# Tuning a nanobody against CutA

The target is the divalent-cation tolerance protein CutA from Parasphingorhabdus: MTGSLSLIYSTFGSEEEARDVAKTLLLEKLIACANHFPAILSQYEYQGKFHEDREFPVLFKTAPELVKPAGERLLGLHSFDTPAVLHWQVEASNPGYEKWLLGQLIKPPR

The starting nanobody, numbered sequentially along its chain: DVQLVESGGGLVQPGGSLRLSCAYSGSIFSIIVIDWYRQAPGKERELVAGILIILDSNADSTNYADSVKGRFTISRDSAKNTVYLQMNSLKPEDTAVYYCNARNVRDGVEYEYWGQGTQVTVSS

Predicted starting complex, target first:
Amino acid sequence: MTGSLSLIYSTFGSEEEARDVAKTLLLEKLIACANHFPAILSQYEYQGKFHEDREFPVLFKTAPELVKPAGERLLGLHSFDTPAVLHWQVEASNPGYEKWLLGQLIKPPR
Amino acid sequence: DVQLVESGGGLVQPGGSLRLSCAYSGSIFSIIVIDWYRQAPGKERELVAGILIILDSNADSTNYADSVKGRFTISRDSAKNTVYLQMNSLKPEDTAVYYCNARNVRDGVEYEYWGQGTQVTVSS
Repeated sequence: MTGSLSLIYSTFGSEEEARDVAKTLLLEKLIACANHFPAILSQYEYQGKFHEDREFPVLFKTAPELVKPAGERLLGLHSFDTPAVLHWQVEASNPGYEKWLLGQLIKPPR
Repeated sequence: DVQLVESGGGLVQPGGSLRLSCAYSGSIFSIIVIDWYRQAPGKERELVAGILIILDSNADSTNYADSVKGRFTISRDSAKNTVYLQMNSLKPEDTAVYYCNARNVRDGVEYEYWGQGTQVTVSS
């Protein structure tokens, strides 16, 4: 079976927060990798007002069995009242990358 | 270092219930994983149930061996730093020494600790 990885996407109000949150999740072994992207323009309505903000996206990589605890931890660390914490399952085309990634995470019980 | 104390084992008739406790103490950080294993004489130690605990979270991640699903429930009391294994509908094949295993994660390293075990005997 291939494709047993998960991605988590979130955006932050600052690069500093994004880096701090990612470091925390990495050191807790809830994620194996965090890809930081340049700032984006976020457009949305909130409480009847139109907003345009700079946000800092991060793509986190983990295992399917850790996506829920990683997402919960991310929600608790995030400074936004209603942060986006989105996830989906993917297949890895590189078995070596998959093995490396899973090896960085909290090990499943035997 | 983390220390583990299991309790709640004993002798029970088939169909009965027991609740095991695993109290953990020592160096505790934001993440701790508590697993219950069991080992019957002459057999390999096997996983029974596990719980991943995030200290400031409202949700825990739990898992169960197929042989105990629907009969055993793992839970925690964070105020007491204790994990419980509620074992219902016990069968003779559940007879084993039950061990609490803890893994805490700090600074990118996963540390593992074992309790001394508690005997569960299911017999007529």

All structures and binding effects described here come from computer prediction, not from measurements at the bench.

## Step 1: I31Y/N104Q

The pair I31Y/N104Q is predicted to be advantageous. In the binder's CDR1, Ile31 simply rests against the target's Glu28. Tyr31 keeps that contact, hydrogen bonds to the Glu28 backbone and reaches the target's Leu30 and Ile106. Tyrosine suits such a spot, with a ring to cover greasy side chains and a hydroxyl for a polar partner.

Position 104 in CDR3 has no lasting contact as either residue, so Tyr31 is the likelier contributor, though the two are not tested apart. The binder loses Ser30's hydrogen bond to target Arg73 and Glu110's contact with target Ile106. Both mutations enter the working design.

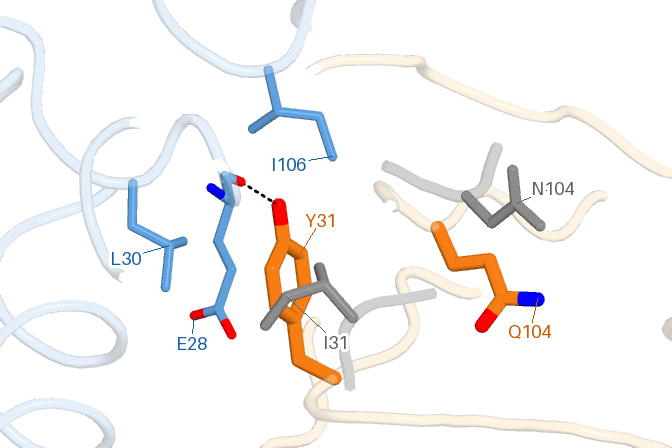
I31Y/N104Q with target Glu28, Leu30 and Ile106, showing old side chains in gray, new ones in orange and target residues in blue. Only one of the repeated predictions is pictured each time, with dashes for its possible hydrogen bonds; the discussion ignores those that don't recur across predictions.

## Step 2: S30R

S30R is predicted to be severely damaging. The binder's Ser30, in CDR1, hydrogen bonds to target Glu28, but with arginine here the model finds no reliable placement for the nanobody. There are therefore no new contacts to interpret. A long, positive side chain may be too bulky for the site, or may be repelled by the target's nearby Arg73. Ser30 stays.

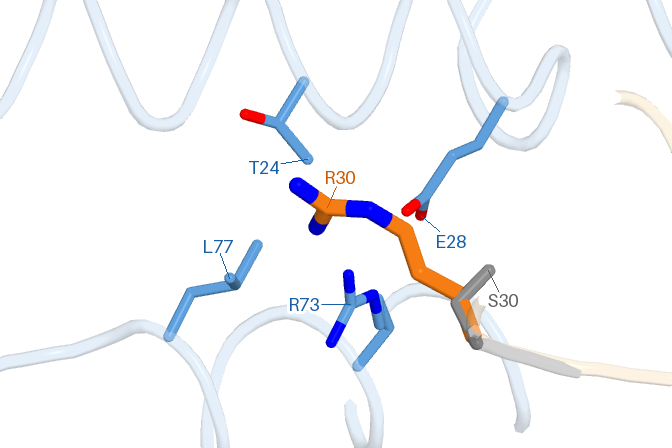
S30R laid onto the earlier design's pose, with target Thr24, Glu28, Arg73 and Leu77.

## Step 3: V33I

On its own, V33I is predicted to be advantageous. Val33 in the binder's CDR1 only grazes target Ile106, whereas isoleucine, one carbon larger, sits firmly against it. The binder's Glu110 also regains its contact with Ile106. The extra carbon probably fills a small gap between hydrophobic surfaces. Ile33 joins the working design.

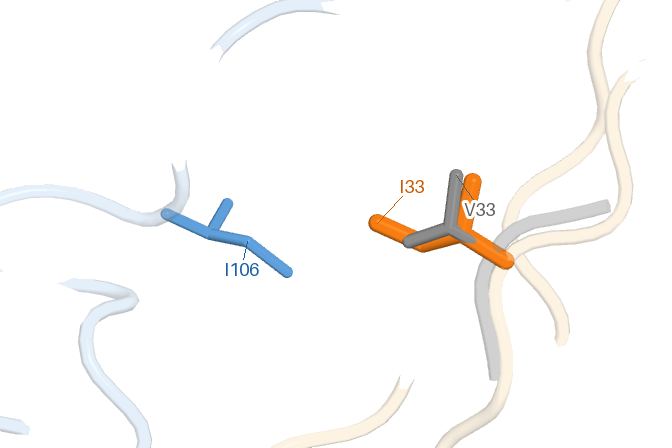
V33I beside target Ile106.

## Step 4: L52F/I54V

Two CDR2 mutations, L52F/I54V, are together predicted to be advantageous. The binder's Leu52 touches only target Pro69, while Phe52 spreads across Leu30, Leu66 and Pro69, a nonpolar patch well suited to a flat ring. Val54 keeps the same target partners as Ile54: Pro69, Glu72 and Arg73.

In the framework, Ser61 trades target Pro69 for Lys68, and the backbone of Asp60 gains a hydrogen bond to that lysine. Wider hydrophobic coverage is a plausible explanation, but the gain belongs to the pair. Both are carried forward.

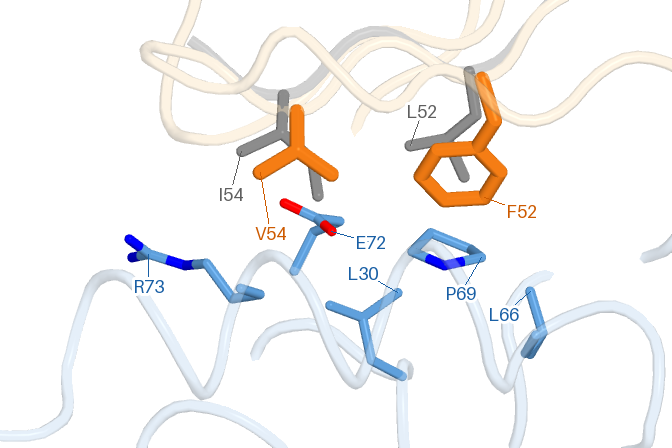
L52F/I54V with target Leu30, Leu66, Pro69, Glu72 and Arg73.

## Step 5: Y31D

The prediction for Y31D is that it is very damaging. The binder gives up Tyr31's backbone hydrogen bond to target Glu28 and its cover over Leu30 and Ile106. In their place, Asp31 puts a negative charge next to the already negative Glu28.

The binder's Ser30 also loses its bond to Glu28, Phe52 swaps target Leu66 for Ile106, and Arg103 leaves target Pro109. Repulsion and lost packing probably compound each other. The working design keeps Tyr31.

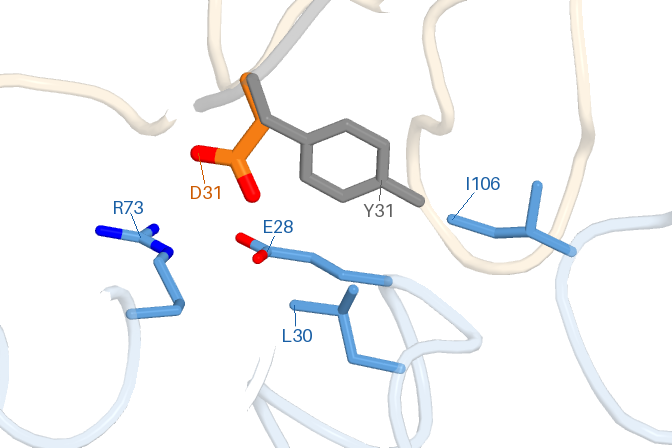
Y31D with target Glu28, Leu30, Arg73 and Ile106.

## Step 6: Y31F/D35W

Combining Y31F with D35W is predicted to be damaging. The binder's Phe31 still lies against target Glu28, Leu30 and Ile106, but without a hydroxyl it makes no hydrogen bond. At the end of CDR1, Trp35 leans on target Pro109, which Asp35 hardly reached.

Meanwhile, the binder's Arg103 loses Pro109, and Asp60 and Ser61 let go of target Lys68, although Glu110 gains a salt bridge to target Lys29. The missing hydroxyl, the bulky tryptophan or both could be responsible. Neither mutation is kept.

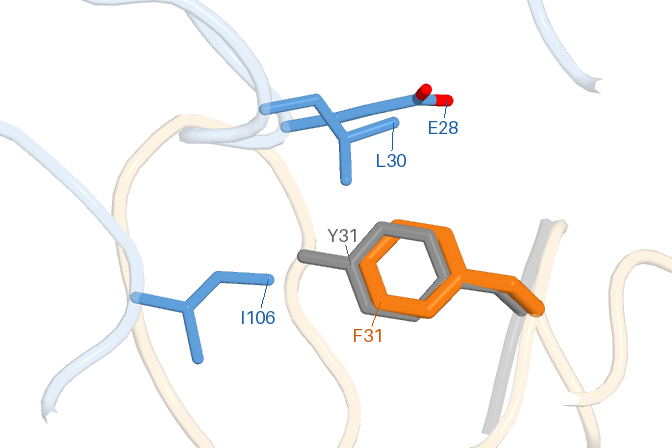
Y31F with target Glu28, Leu30 and Ile106.

## Step 7: F52N/S57R

F52N/S57R is predicted to be tolerated, leaving the design about level. The binder's Asn52 retains target Pro69 but loses Leu30 and Leu66. Further along CDR2, Ser57's hydrogen bond to target Glu72 becomes a salt bridge from Arg57, which also reaches target Leu75.

Near the target's tail, binder Tyr37 and Asn101 pick up Pro109 and binder Arg103 picks up Pro108. Lost are Leu47's contact with Pro109 and the bonds from Tyr37 and Asp60 to target Arg110 and Lys68. The new charge pair may offset the missing ring, or neither change may matter much. The working design is unchanged.

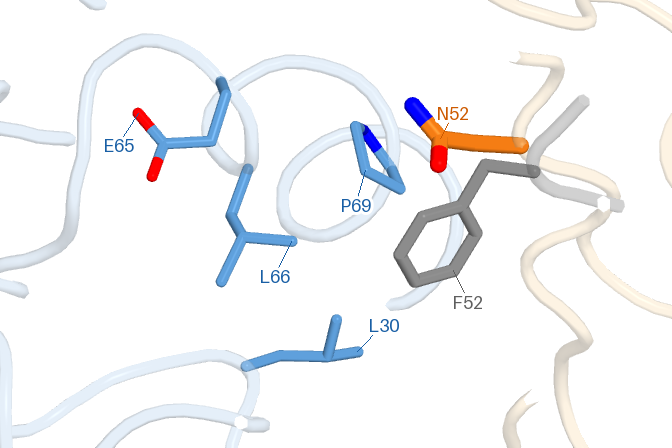
F52N with target Leu30, Glu65, Leu66 and Pro69.

## Step 8: S30N/Y31L

Changing two CDR1 neighbors with S30N/Y31L is predicted to be damaging. The binder's Asn30 rests on target Arg73 instead of bonding to Glu28. Leu31 holds on to target Leu30, but lacks tyrosine's Ile106 contact and its bond to the Glu28 backbone.

The binder's Phe52, Arg103 and Glu110 also lose packing against target Leu30, Pro109 and Lys107, respectively. Giving up both hydrogen bonds to Glu28 is a likely cost, though the blame cannot be divided. Both mutations are dropped.

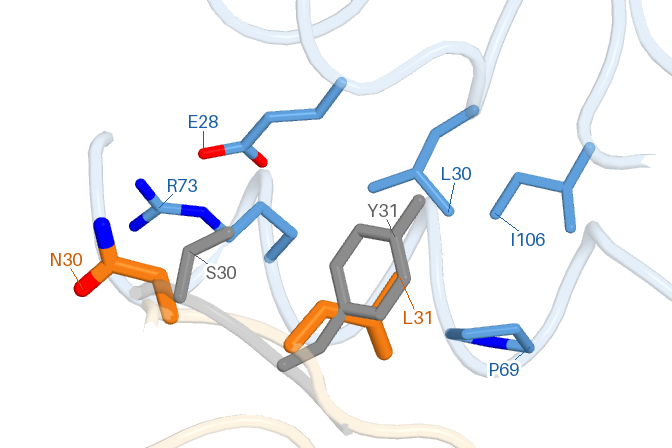
S30N/Y31L with target Glu28, Leu30, Pro69, Arg73 and Ile106.

## Step 9: E110A

Trimming a CDR3 side chain with E110A is predicted to be damaging. The binder's Glu110 lies along target Lys29, Ile106 and Lys107 and hydrogen bonds to the Lys107 backbone. Alanine manages only a faint touch on Ile106.

Contacts at the target's tail rearrange as they do in the tolerated step 7, which points to the direct loss as the cause. Glutamate's length, and perhaps its negative charge between two lysines, seem to fit here. Glu110 remains.

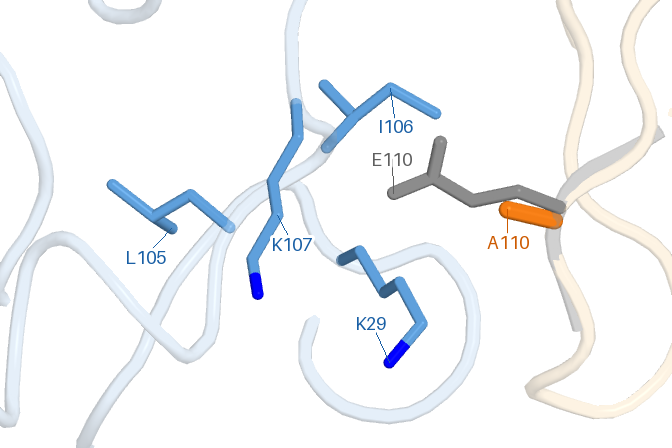
E110A with target Lys29, Leu105, Ile106 and Lys107.

## Step 10: Y31N/R103S

Y31N/R103S is predicted to be highly damaging. The binder's Asn31 can hydrogen bond to target Glu28, but no longer covers Leu30 or Ile106. In CDR3, Arg103 bonds to the target's Lys107 backbone and rests on Pro109, while the short Ser103 makes no persistent contact.

The binder's Tyr37 and Glu110 lose their bonds to the target's backbone, and Glu110 leaves Ile106. New links from binder Ser30 to target Arg73 and from Glu110 to target Lys29 do not compensate. Two anchors appear to weaken at once, and the pair is discarded.

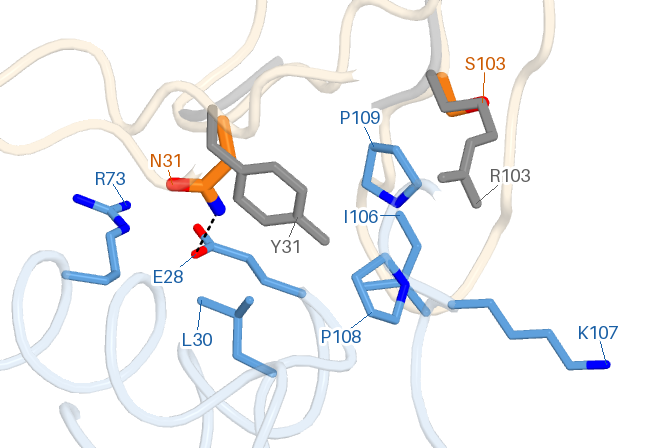
Y31N/R103S with target Glu28, Leu30, Arg73, Ile106, Lys107, Pro108 and Pro109.

## Step 11: D35R/G108N

Together, D35R/G108N are predicted to be damaging. The binder's Arg35 settles against target Pro109, which Asp35 only brushes. In CDR3, Asn108 preserves glycine's backbone-to-backbone hydrogen bond with target Leu27 and adds a bond to Lys29.

However, the binder's Arg103 loses both target Lys107 and Pro109, and Tyr37 loses the target's Arg110 backbone. As with tryptophan in step 6, a large residue at 35 gains Pro109 while Arg103 loses it. That suggests crowding, though both variants carry a second mutation. The working design stands.

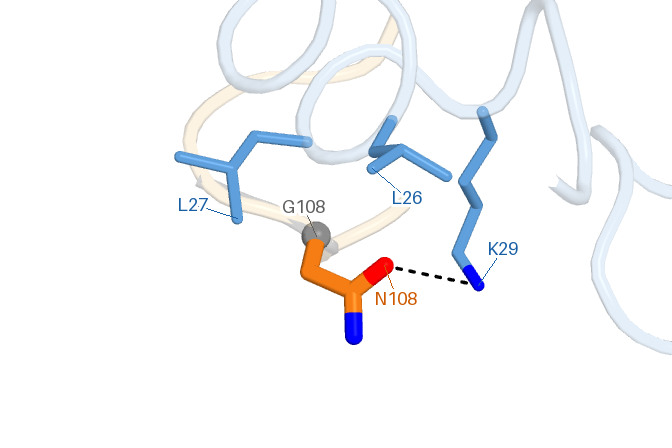
G108N with target Leu26, Leu27 and Lys29.

## Step 12: S30T

The conservative swap S30T is predicted to be damaging. The binder's Thr30 keeps serine's hydrogen bond to target Glu28 and adds packing against Glu28 and Arg73, so the contacts do not explain the result. Since every larger residue tried here appears in a poorer design, space may be tight. Ser30 is retained.

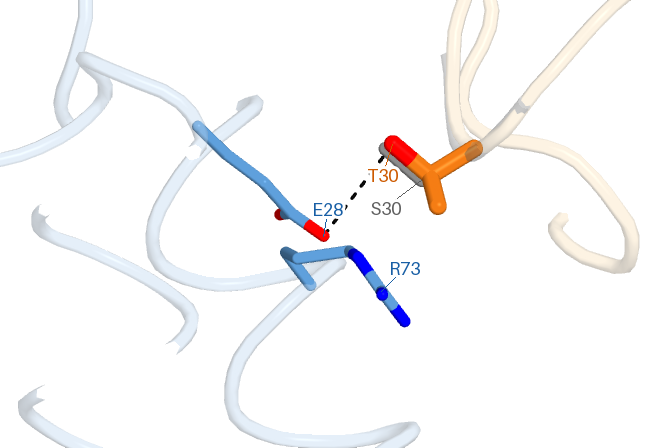
S30T with target Glu28 and Arg73.

## Step 13: V105R

A strongly damaging effect is predicted for V105R. Val105 in the binder's CDR3 nestles among target Glu28, Lys29 and Ile106. Arginine keeps the first two, loses Ile106 and brings its positive charge close to Lys29.

The binder's Gly108 also loses its backbone bond to target Leu27, while Arg103 and Glu110 come off target Pro109 and Ile106. Bulk and repulsion probably unsettle the loop as a whole. Val105 stays.

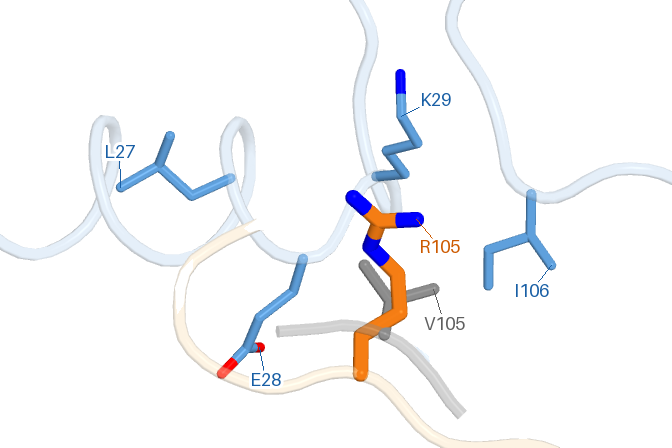
V105R with target Leu27, Glu28, Lys29 and Ile106.

## Step 14: R103S/D107W

The CDR3 pair R103S/D107W is predicted to be damaging. Again, the binder's Ser103 gives up arginine's contacts with target Lys107 and Pro109. Trp107, despite its size, merely skims target Leu27, just as Asp107 does.

The binder's Glu110 loses its hold on target Lys107 while gaining a salt bridge to Lys29, and Tyr37 loses its bond to target Arg110. Both hydrogen bonds also vanish in step 10, suggesting that Arg103 helps its neighbors grip the target's tail. Neither mutation is adopted.

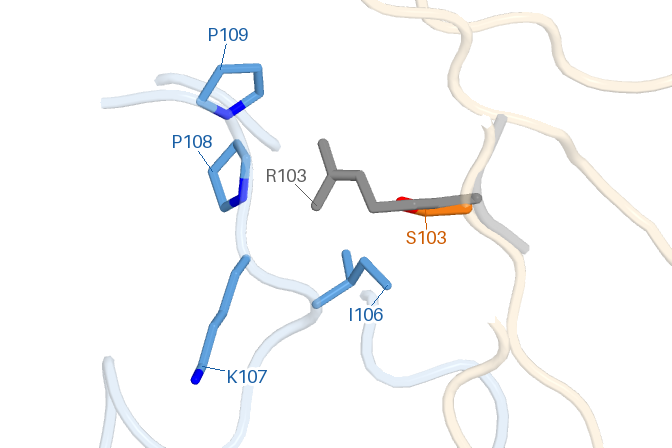
R103S with target Ile106, Lys107, Pro108 and Pro109.

## Step 15: F52Y/D107N

For F52Y/D107N, the predicted effect is damaging. The binder's Tyr52 keeps target Leu66 and Pro69 but loses Leu30. Asn107 remains marginal at target Leu27, and binder Glu110 gains a salt bridge to target Lys29.

The added hydroxyl may fit poorly on this nonpolar patch. Yet Asn52 loses more contacts in a tolerated pair, so packing alone is an incomplete explanation, and D107N may contribute. Both are left out.

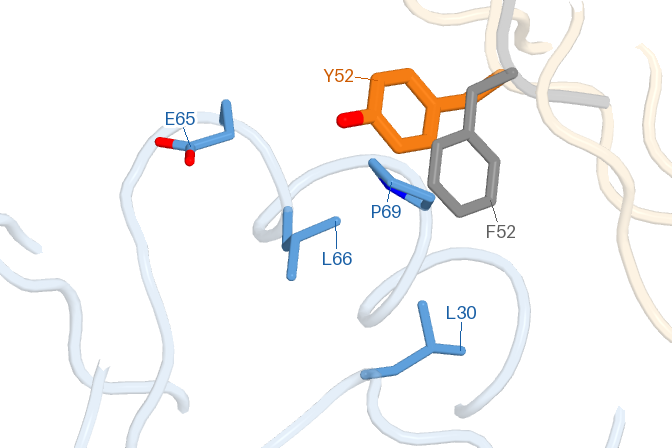
F52Y with target Leu30, Glu65, Leu66 and Pro69.

## Step 16: Y31N/F52L

Y31N/F52L is predicted to be severely damaging. The model cannot settle on a trustworthy complex, so the new contacts are unknown. In the working design, the binder's Tyr31 and Phe52 both cover target Leu30, and between them reach Glu28, Leu66, Pro69 and Ile106. Removing both rings plausibly strips too much from that surface. The pair is rejected.

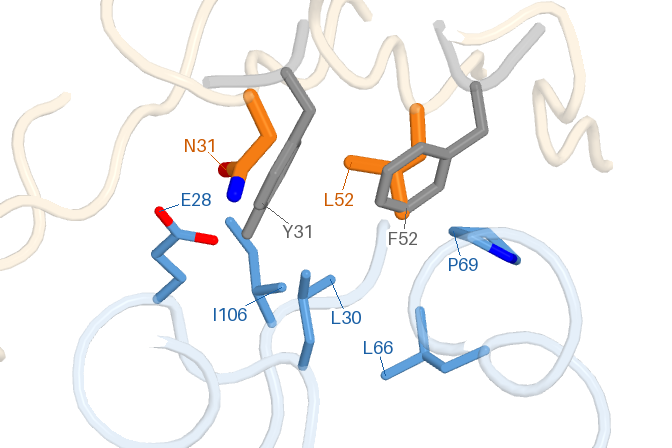
Y31N/F52L with target Glu28, Leu30, Leu66, Pro69 and Ile106.

## What CutA wants from a binder

The best design is the one from step 4, carrying I31Y/N104Q/V33I/L52F/I54V. It is predicted to be far better than the starting nanobody, and its interface is modelled with confidence.

Its sequence is: DVQLVESGGGLVQPGGSLRLSCAYSGSIFSYIIIDWYRQAPGKERELVAGIFIVLDSNADSTNYADSVKGRFTISRDSAKNTVYLQMNSLKPEDTAVYYCNARQVRDGVEYEYWGQGTQVTVSS

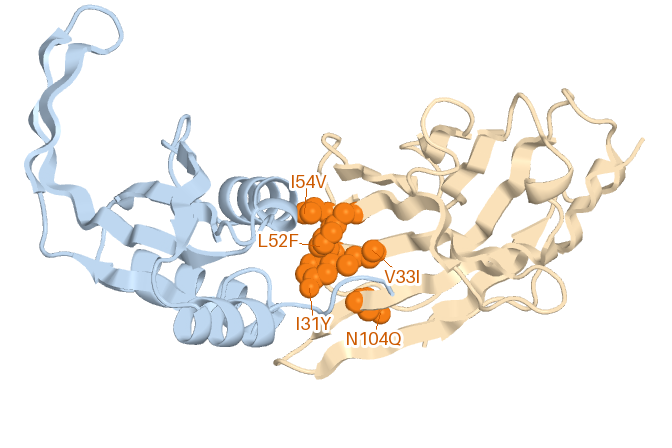
The final complex, with the target in pale blue, the binder in pale orange and side chains that differ from the start as orange spheres.

The predictions favor covering the target's hydrophobic Leu30, Leu66, Pro69 and Ile106. On the binder, that means tyrosine at 31, which also bonds to the target's Glu28 backbone, isoleucine at 33 and a compact valine at 105. Phenylalanine at 52 with valine at 54 does well, although Asn52 is tolerated alongside Arg57.

Around that patch, they favor a small serine at binder position 30 for target Glu28, and the long side chains of binder Arg103 and Glu110 for the target's Lys107 backbone. Binder Gly108 and Tyr37 add hydrogen bonds to the backbone of target Leu27 and Arg110.

They disfavor like charges, whether binder Asp31 beside target Glu28 or binder Arg105 beside target Lys29. Enlarging binder position 30 or shortening 110 also fares poorly, as do pairs that shrink 103 or put bulk at 35. An extra contact is no guarantee of better predicted binding, especially when established ones are lost along the way.